Biochemist: The target is a response regulatory domain-containing protein from Alphaproteobacteria. Its sequence is: MQPSSIIGVVDDDPGIRGSIDSFIRSNGMATMGFESAEDLLASGAQDALACIVTDIHMPGLSGLDLQREMARLGWPHPIILMTAFPTPETRDQAMRAGAIAFLTKPIDPDDLLDAIESVTRR

The starting design, a 69-residue minibinder, is: MVEEILKKYEKIKKERKKILYELLKLLGENLSEKEYGKYAFRIMFYAQTIDIKFEKAIEKLKKKEKKKQ

Predicted starting complex, target first:
Amino acid sequence: MQPSSIIGVVDDDPGIRGSIDSFIRSNGMATMGFESAEDLLASGAQDALACIVTDIHMPGLSGLDLQREMARLGWPHPIILMTAFPTPETRDQAMRAGAIAFLTKPIDPDDLLDAIESVTRR
Amino acid sequence: MVEEILKKYEKIKKERKKILYELLKLLGENLSEKEYGKYAFRIMFYAQTIDIKFEKAIEKLKKKEKKKQ
Repeated sequence: MQPSSIIGVVDDDPGIRGSIDSFIRSNGMATMGFESAEDLLASGAQDALACIVTDIHMPGLSGLDLQREMARLGWPHPIILMTAFPTPETRDQAMRAGAIAFLTKPIDPDDLLDAIESVTRR
Repeated sequence: MVEEILKKYEKIKKERKKILYELLKLLGENLSEKEYGKYAFRIMFYAQTIDIKFEKAIEKLKKKEKKKQ
């Protein structure tokens, strides 16, 4: 039996974290939820996570700020960004910095699952 | 006027949340776990997205009011 992948989910909306959790669990994986980028960074839980799904627009540190801080700290996790306000500039910044996916809200659950499976199927 | 619209929207948002949770409960009782996960995911993201876009529109109106002063 394989250990379940744990997906970090960063979004300040608890309903969104819950819906992502419910969907991801229905596909055989687990989540660990964080209400902010700061909470994730301070958690000490990063070694348990297979990838990180984050909203860009949050109080405090944005998802793009989180991406930069992860790089500074040497965290190897794939990152998937979500936004309701995509711009070509923001997408290019995220993808050049190594994001696995840049998803536009409202998120298609199959698109999120595809992005997650692209980095957890090994 | 902007403040009154916002107050009305906040009231509607609370009521919509109650109704959506009632719908999700019924879906959970009648769908497989996998089908429920997809419907719940889509519904919650649509609700969040409309709220985000509403708030952005309100911000635009407040900035326009500030420039007129």

Where does it sit?

Structural biologist: Every structure and binding change here is a computed prediction, not an observation. The binder's second helix covers a hydrophobic patch that includes target Ile16, Ile20, Phe23, Pro106, Ile107 and Pro109, bordered by Asp13, Lys105 and Asp110. Each trial changes the best binder so far, the parent.

Biochemist: Should Gly37Leu, Phe45Leu, Gln48Leu and Lys56Phe make it bind worse?

Structural biologist: Yes, far worse, the prediction says. In the parent, Phe45 fills the patch and Gln48 hydrogen-bonds to target Lys105. The variant cannot be placed reliably, so I can only suspect those two changes.

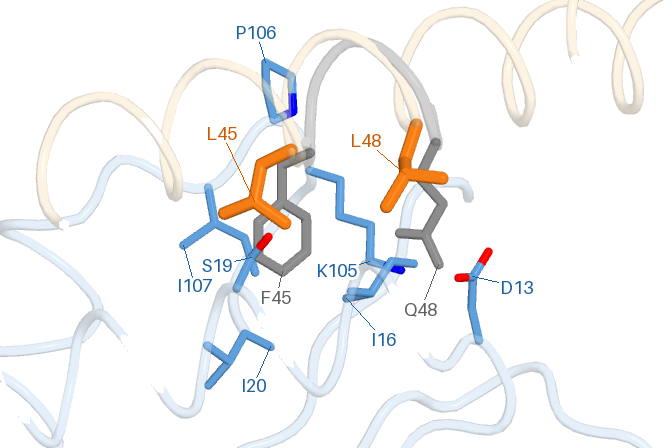
Phe45Leu and Gln48Leu near target Ile16, Ile20 and Lys105, with old side chains gray, new ones orange and target residues blue. These views use one predicted model apiece and draw its polar contacts as dashes; some don't hold up in repeat predictions, and the text doesn't count them.

Biochemist: Tell me plainly whether Arg42Thr with Lys53Met helps or harms.

Structural biologist: Neither, really, as modelled. Thr42 only grazes target Pro109, where arginine rested, and Met53 trades a hydrogen bond to the target's Ala84 backbone for contact with Phe85. The parent stays.

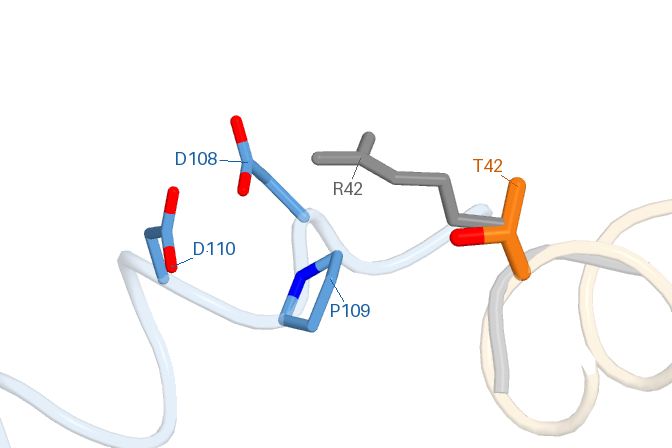
Arg42Thr beside target Asp108, Pro109 and Asp110.

Biochemist: How is binding affected by Lys38Arg and Ala40Arg?

Structural biologist: Positively, by prediction, and both carry forward. Arg38 keeps lysine's contact with target Phe23 and salt bridge to Asp110. Arg40 hydrogen-bonds to target Ser19, which alanine hardly reached, and binder Gln48 gains a hydrogen bond to target Asp13. The added bonds may explain the gain, though neither change is tested alone.

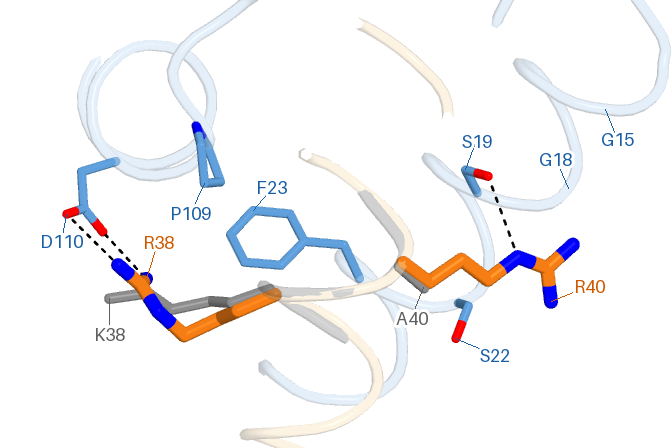
Lys38Arg and Ala40Arg with target Ser19, Phe23 and Asp110.

Biochemist: Do Lys17Arg and Gly37Ala bring stronger binding?

Structural biologist: Yes, stronger binding is predicted, making this the parent. Arg17, on the first helix, has no steady target contact, like the lysine before it. Ala37 settles against target Ser22 and Phe23, which glycine only brushed, although binder Glu33 leaves target Ser26. The methyl plausibly fills a small gap and steadies the helix.

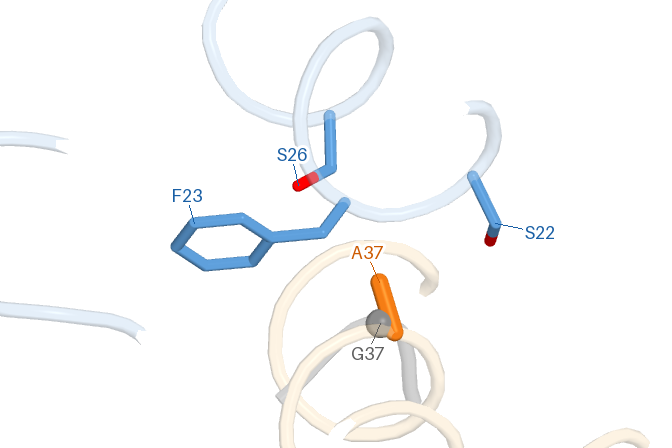
Gly37Ala beside target Ser22, Phe23 and Ser26.

Biochemist: Should the variant with Lys53Tyr and Lys66Arg bind worse?

Structural biologist: No, it is expected to bind about the same, so the parent stays. Tyr53 reproduces lysine's contacts with target Ala84 and Phe85, and position 66 stays off the interface.

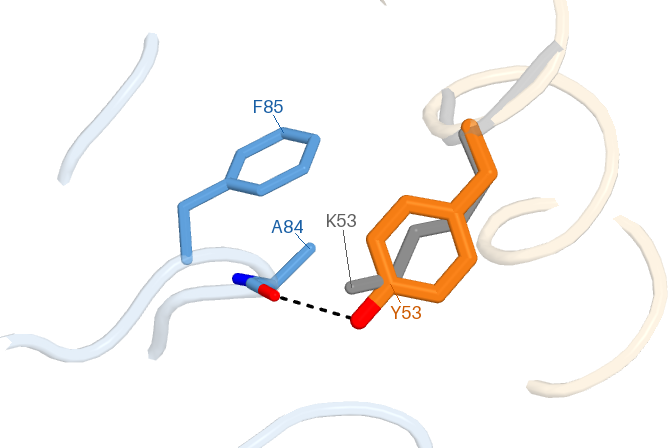
Lys53Tyr with target Ala84 and Phe85.

Biochemist: Does Lys34Tyr with Phe45Asn help or harm?

Structural biologist: It harms predicted binding greatly. Position 34 skims the target either way. Phe45 touched target Ile16, Ile20, Met82, Lys105, Pro106 and Ile107; asparagine keeps only Pro106 and Ile107. Its new hydrogen bond to the Ile107 backbone probably cannot repay the lost hydrophobic burial. Binder Arg40 and Gln48 also lose their bonds to target Ser19 and Asp13.

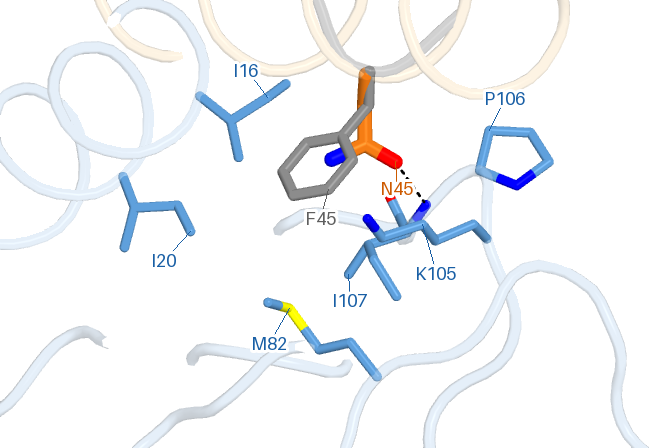
Phe45Asn among target Ile16, Ile20, Met82 and Ile107.

Biochemist: What do Arg40Gln, Arg42Ile, Phe45Met and Ile50Leu do to binding?

Structural biologist: Little, in the prediction, and none is kept. Met45 loses target Ile16 and Met82 but still reaches Ile20, suggesting that a flexible hydrophobic chain can replace the ring. Gln40 loses the hydrogen bond to target Ser19, Ile42 loses the parent's salt bridge to target Asp108, and position 50 makes no steady contact. A new bridge from binder Arg17 to target Asp13 may compensate.

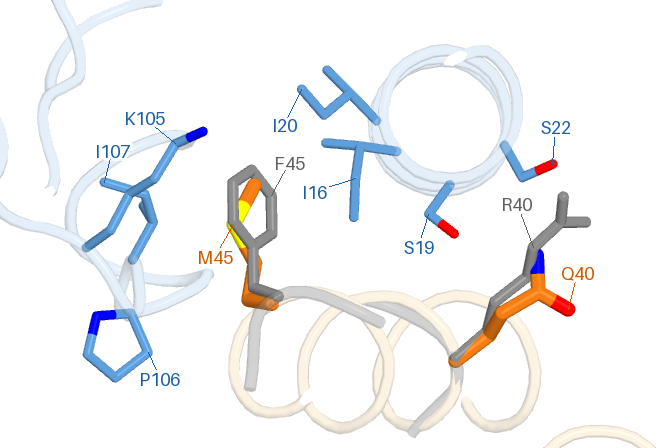
Phe45Met and Arg40Gln near target Ser19, Ile20 and Ile107.

Biochemist: Do Tyr36Phe, Arg38Tyr, Arg40Lys and Lys53Tyr strengthen binding?

Structural biologist: No, computed binding weakens. Tyr38 meets target Pro109 but gives up Phe23 and the Asp110 salt bridge. Lys40 loses the bond to target Ser19, and neither Phe36 nor Tyr53 holds a target contact. The lost polar pairings may matter, but the blame cannot be divided.

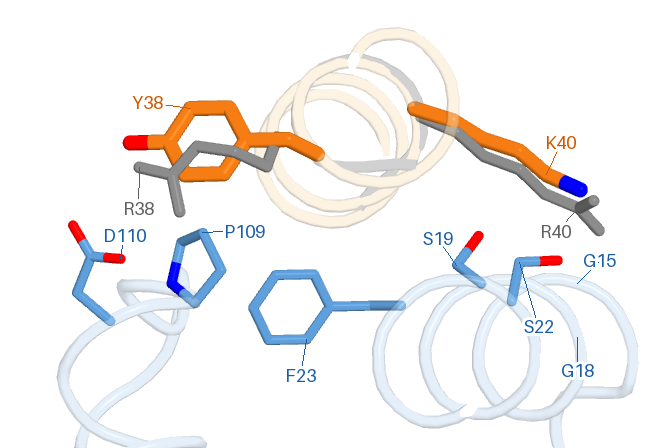
Arg40Lys and Arg38Tyr near target Ser19, Phe23, Pro109 and Asp110.

Biochemist: Should we expect worse binding from Ala37Phe with Arg42Lys?

Structural biologist: Yes, it is predicted to be worse than the parent. Phe37 keeps target Ser22 but exchanges Phe23 for Ser26, perhaps because the ring is too large for alanine's niche. Lys42 keeps target Pro109 without bridging to Asp108, and binder Arg40 comes off target Ser19.

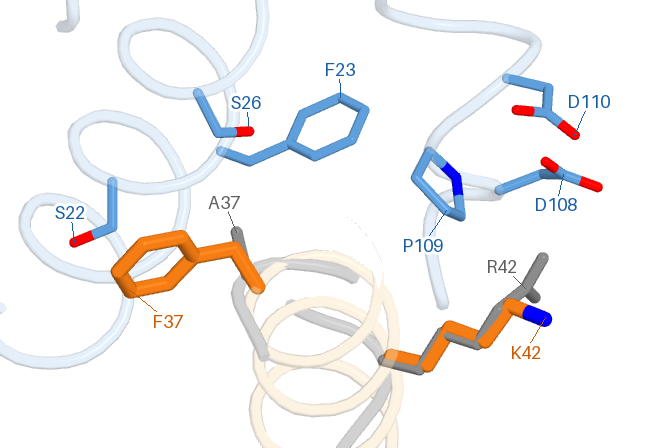
Ala37Phe and Arg42Lys with target Ser22, Ser26, Asp108 and Pro109.

Biochemist: Is Arg40Lys with Ile52Asp a help or a harm?

Structural biologist: Neither, as computed, so the parent stays. Asp52 retains isoleucine's contacts with target Ala84 and Phe85 and adds a salt bridge to Lys105, but approaches the target's negative Asp55. Lys40 touches target Ser19 without the hydrogen bond. Gains and costs may cancel.

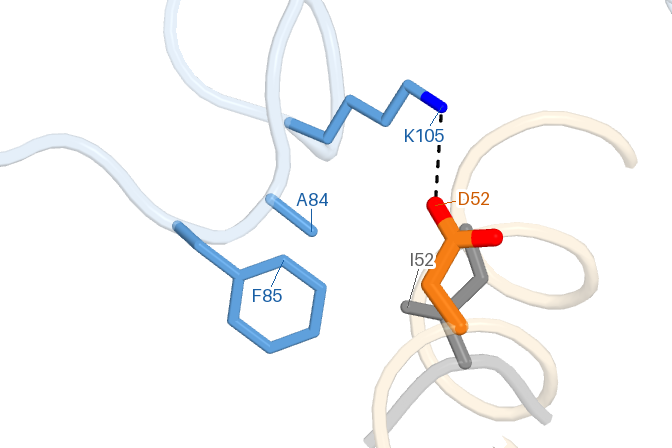
Ile52Asp beside target Ala84, Phe85 and Lys105.

Biochemist: How does binding respond to Lys34Glu and Gln48Gly?

Structural biologist: Very negatively, in the model. Position 34 remains marginal, but Gly48 gives up glutamine's hydrogen bonds to target Asp13 and Lys105 and its contact with Ile16. That seems the likelier cause, especially as glycine can also loosen a helix.

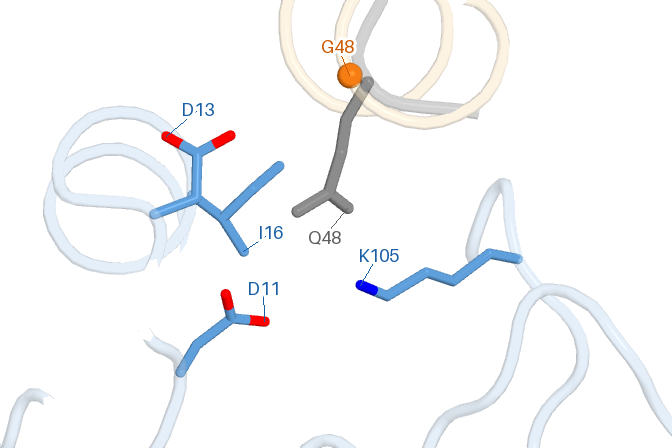
Gln48Gly with target Asp11, Asp13, Ile16 and Lys105.

Biochemist: Is binding stronger with Phe45Ala and Ile52Glu?

Structural biologist: No, it is predicted to weaken. Of the ring's target contacts, Ala45 keeps only Pro106, presumably leaving the patch underfilled. Glu52 bridges to target Lys105, but loses Ala84 and sits near the like charge of Asp55.

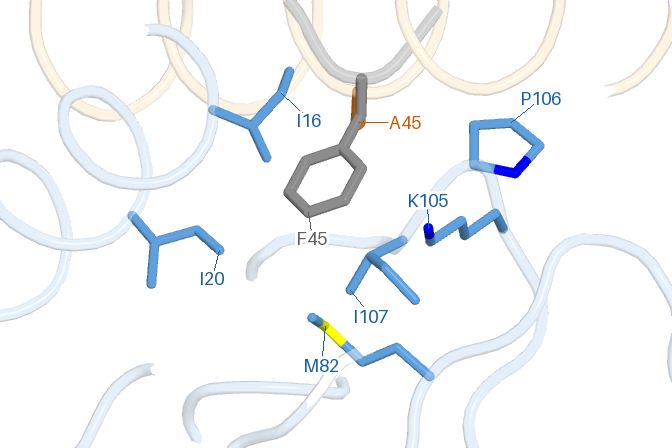
Phe45Ala among target Ile16, Ile20, Met82 and Pro106.

Biochemist: Should Tyr36Phe with Lys56Arg bind worse than the parent?

Structural biologist: No, about the same by prediction, and neither is kept. Phe36 loses just a glancing contact with target Ser22, while Arg56 lies against target Phe85 as lysine did.

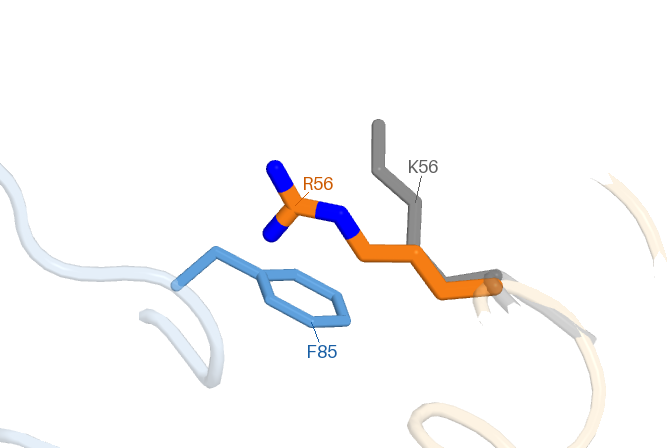
Lys56Arg beside target Phe85.

Biochemist: Do Leu6Glu, Arg42Ile, Phe45Met and Ile52Asp help or harm?

Structural biologist: They help predicted binding, and this becomes the parent. Position 6 stays off the interface. Ile42 keeps target Pro109 but drops the Asp108 bridge, and Met45 covers less than the ring, touching target Ile20, Pro106 and Ile107. Asp52 bridges to target Lys105 despite nearby Asp55, while binder Lys13 and Arg17 both gain bridges to target Asp13. Better charge pairing may be responsible, but each interface change appeared earlier in a neutral trial, so the credit belongs to the combination.

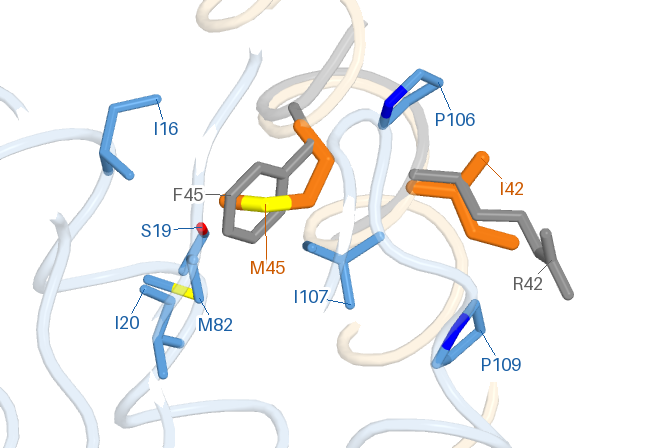
Phe45Met and Arg42Ile with target Ile20, Pro106, Ile107 and Pro109.

Biochemist: How is binding affected by Lys53Tyr and Lys56His?

Structural biologist: It isn't, really, as modelled, so the parent stays. Both rings lean on target Phe85, as the lysines did, though Tyr53 lacks the hydrogen bond to the target's Ala84 backbone. This edge seems tolerant.

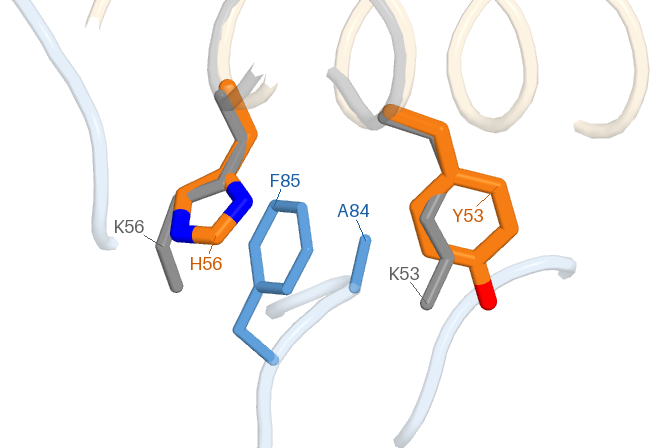
Lys53Tyr and Lys56His beside target Ala84 and Phe85.

Biochemist: Does Arg38Ile with Met45Tyr give stronger binding?

Structural biologist: No, predicted binding falls sharply. Ile38 keeps target Phe23 but loses Pro109 and the Asp110 salt bridge. Tyr45 recovers phenylalanine's contacts, so lost coverage there is no explanation. Burying its hydroxyl may be costly, but that cannot be separated from the missing bridge.

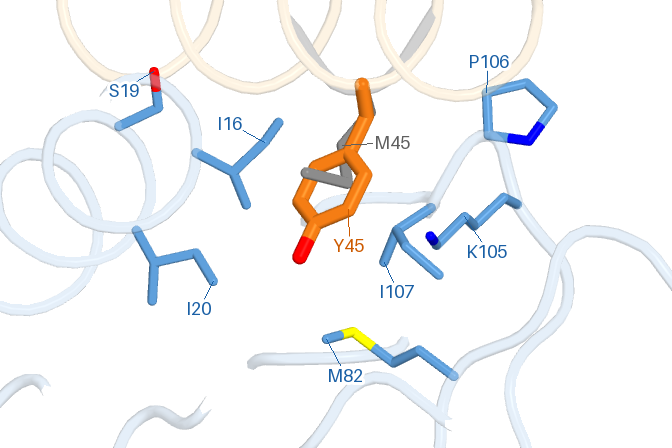
Met45Tyr among target Ile16, Ile20, Met82 and Lys105.

Biochemist: Should Ile19Lys and Leu20Ile make binding worse?

Structural biologist: No, computed binding matches the parent, which stays. Neither first-helix position engages the target before or after.

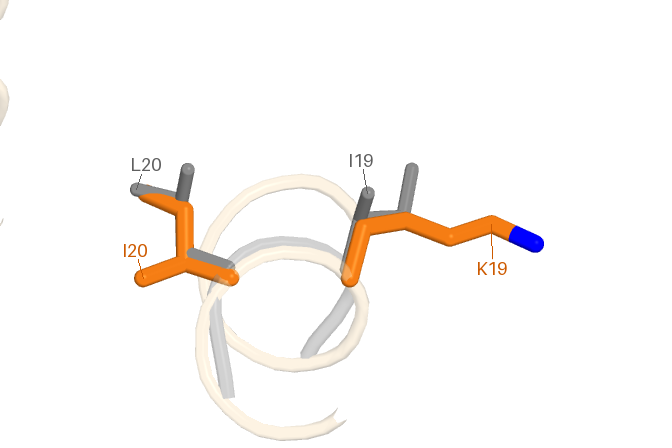
Ile19Lys and Leu20Ile, with no target residue close enough to draw.

Biochemist: Plainly, do Lys34His, Ala37Gln, Gln48Tyr and Thr49Leu help or harm?

Structural biologist: They harm it severely, the prediction says. In the parent, Lys34 and Ala37 meet target Ser26 and Ser22, Gln48 hydrogen-bonds to target Asp11 and Lys105, and Thr49 touches target Lys105 and Pro106. Larger side chains might crowd that polar spot, but the variant has no dependable placement to show it.

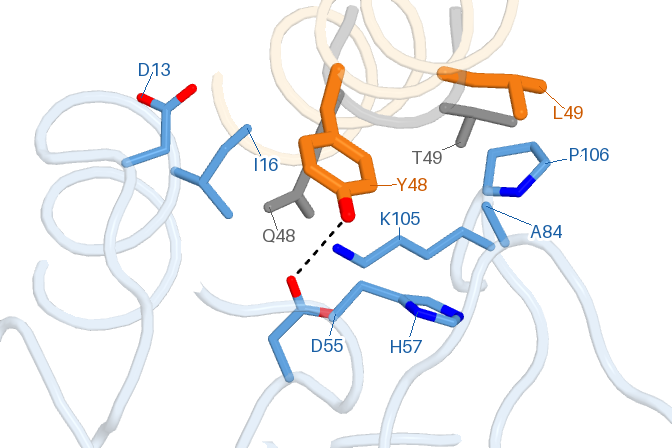
Gln48Tyr and Thr49Leu near target Asp13, Ile16, Lys105 and Pro106.

Biochemist: Which design comes out best?

Structural biologist: The current parent, carrying Leu6Glu, Lys17Arg, Gly37Ala, Lys38Arg, Ala40Arg, Arg42Ile, Phe45Met and Ile52Asp. It is predicted to bind far better than the start, with a confidently modelled interface. Its sequence is: MVEEIEKKYEKIKKERRKILYELLKLLGENLSEKEYARYRFIIMMYAQTIDDKFEKAIEKLKKKEKKKQ

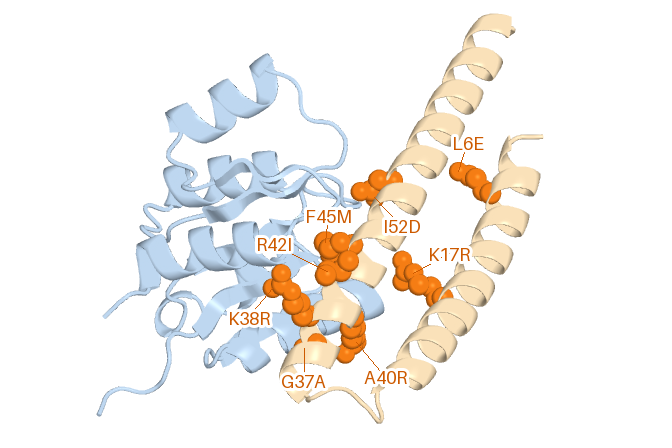
The final complex, with the target pale blue, the binder pale orange and side chains that differ from the start as orange spheres.

Biochemist: So what does this target want from a binder?

Structural biologist: The predictions favor a hydrophobic center: binder Phe41, never varied, against target Ile20, Phe23 and Leu112, with phenylalanine or methionine at 45. Around it they favor a small Ala37 and matched polar partners: Gln48 for target Lys105 and its neighboring aspartates, a positive residue at 38 for target Asp110, and Lys13 and Arg17 for target Asp13. Arg40 by target Ser19 and Asp52 by target Lys105 suit in combination, while binder positions 42, 53 and 56 are more forgiving.

The predictions disfavor designs that replace Gln48, remove the charge at 38, put bulk at 37, or place a tiny or polar side chain at 45. Since the changes always come in groups, each of these preferences remains an inference.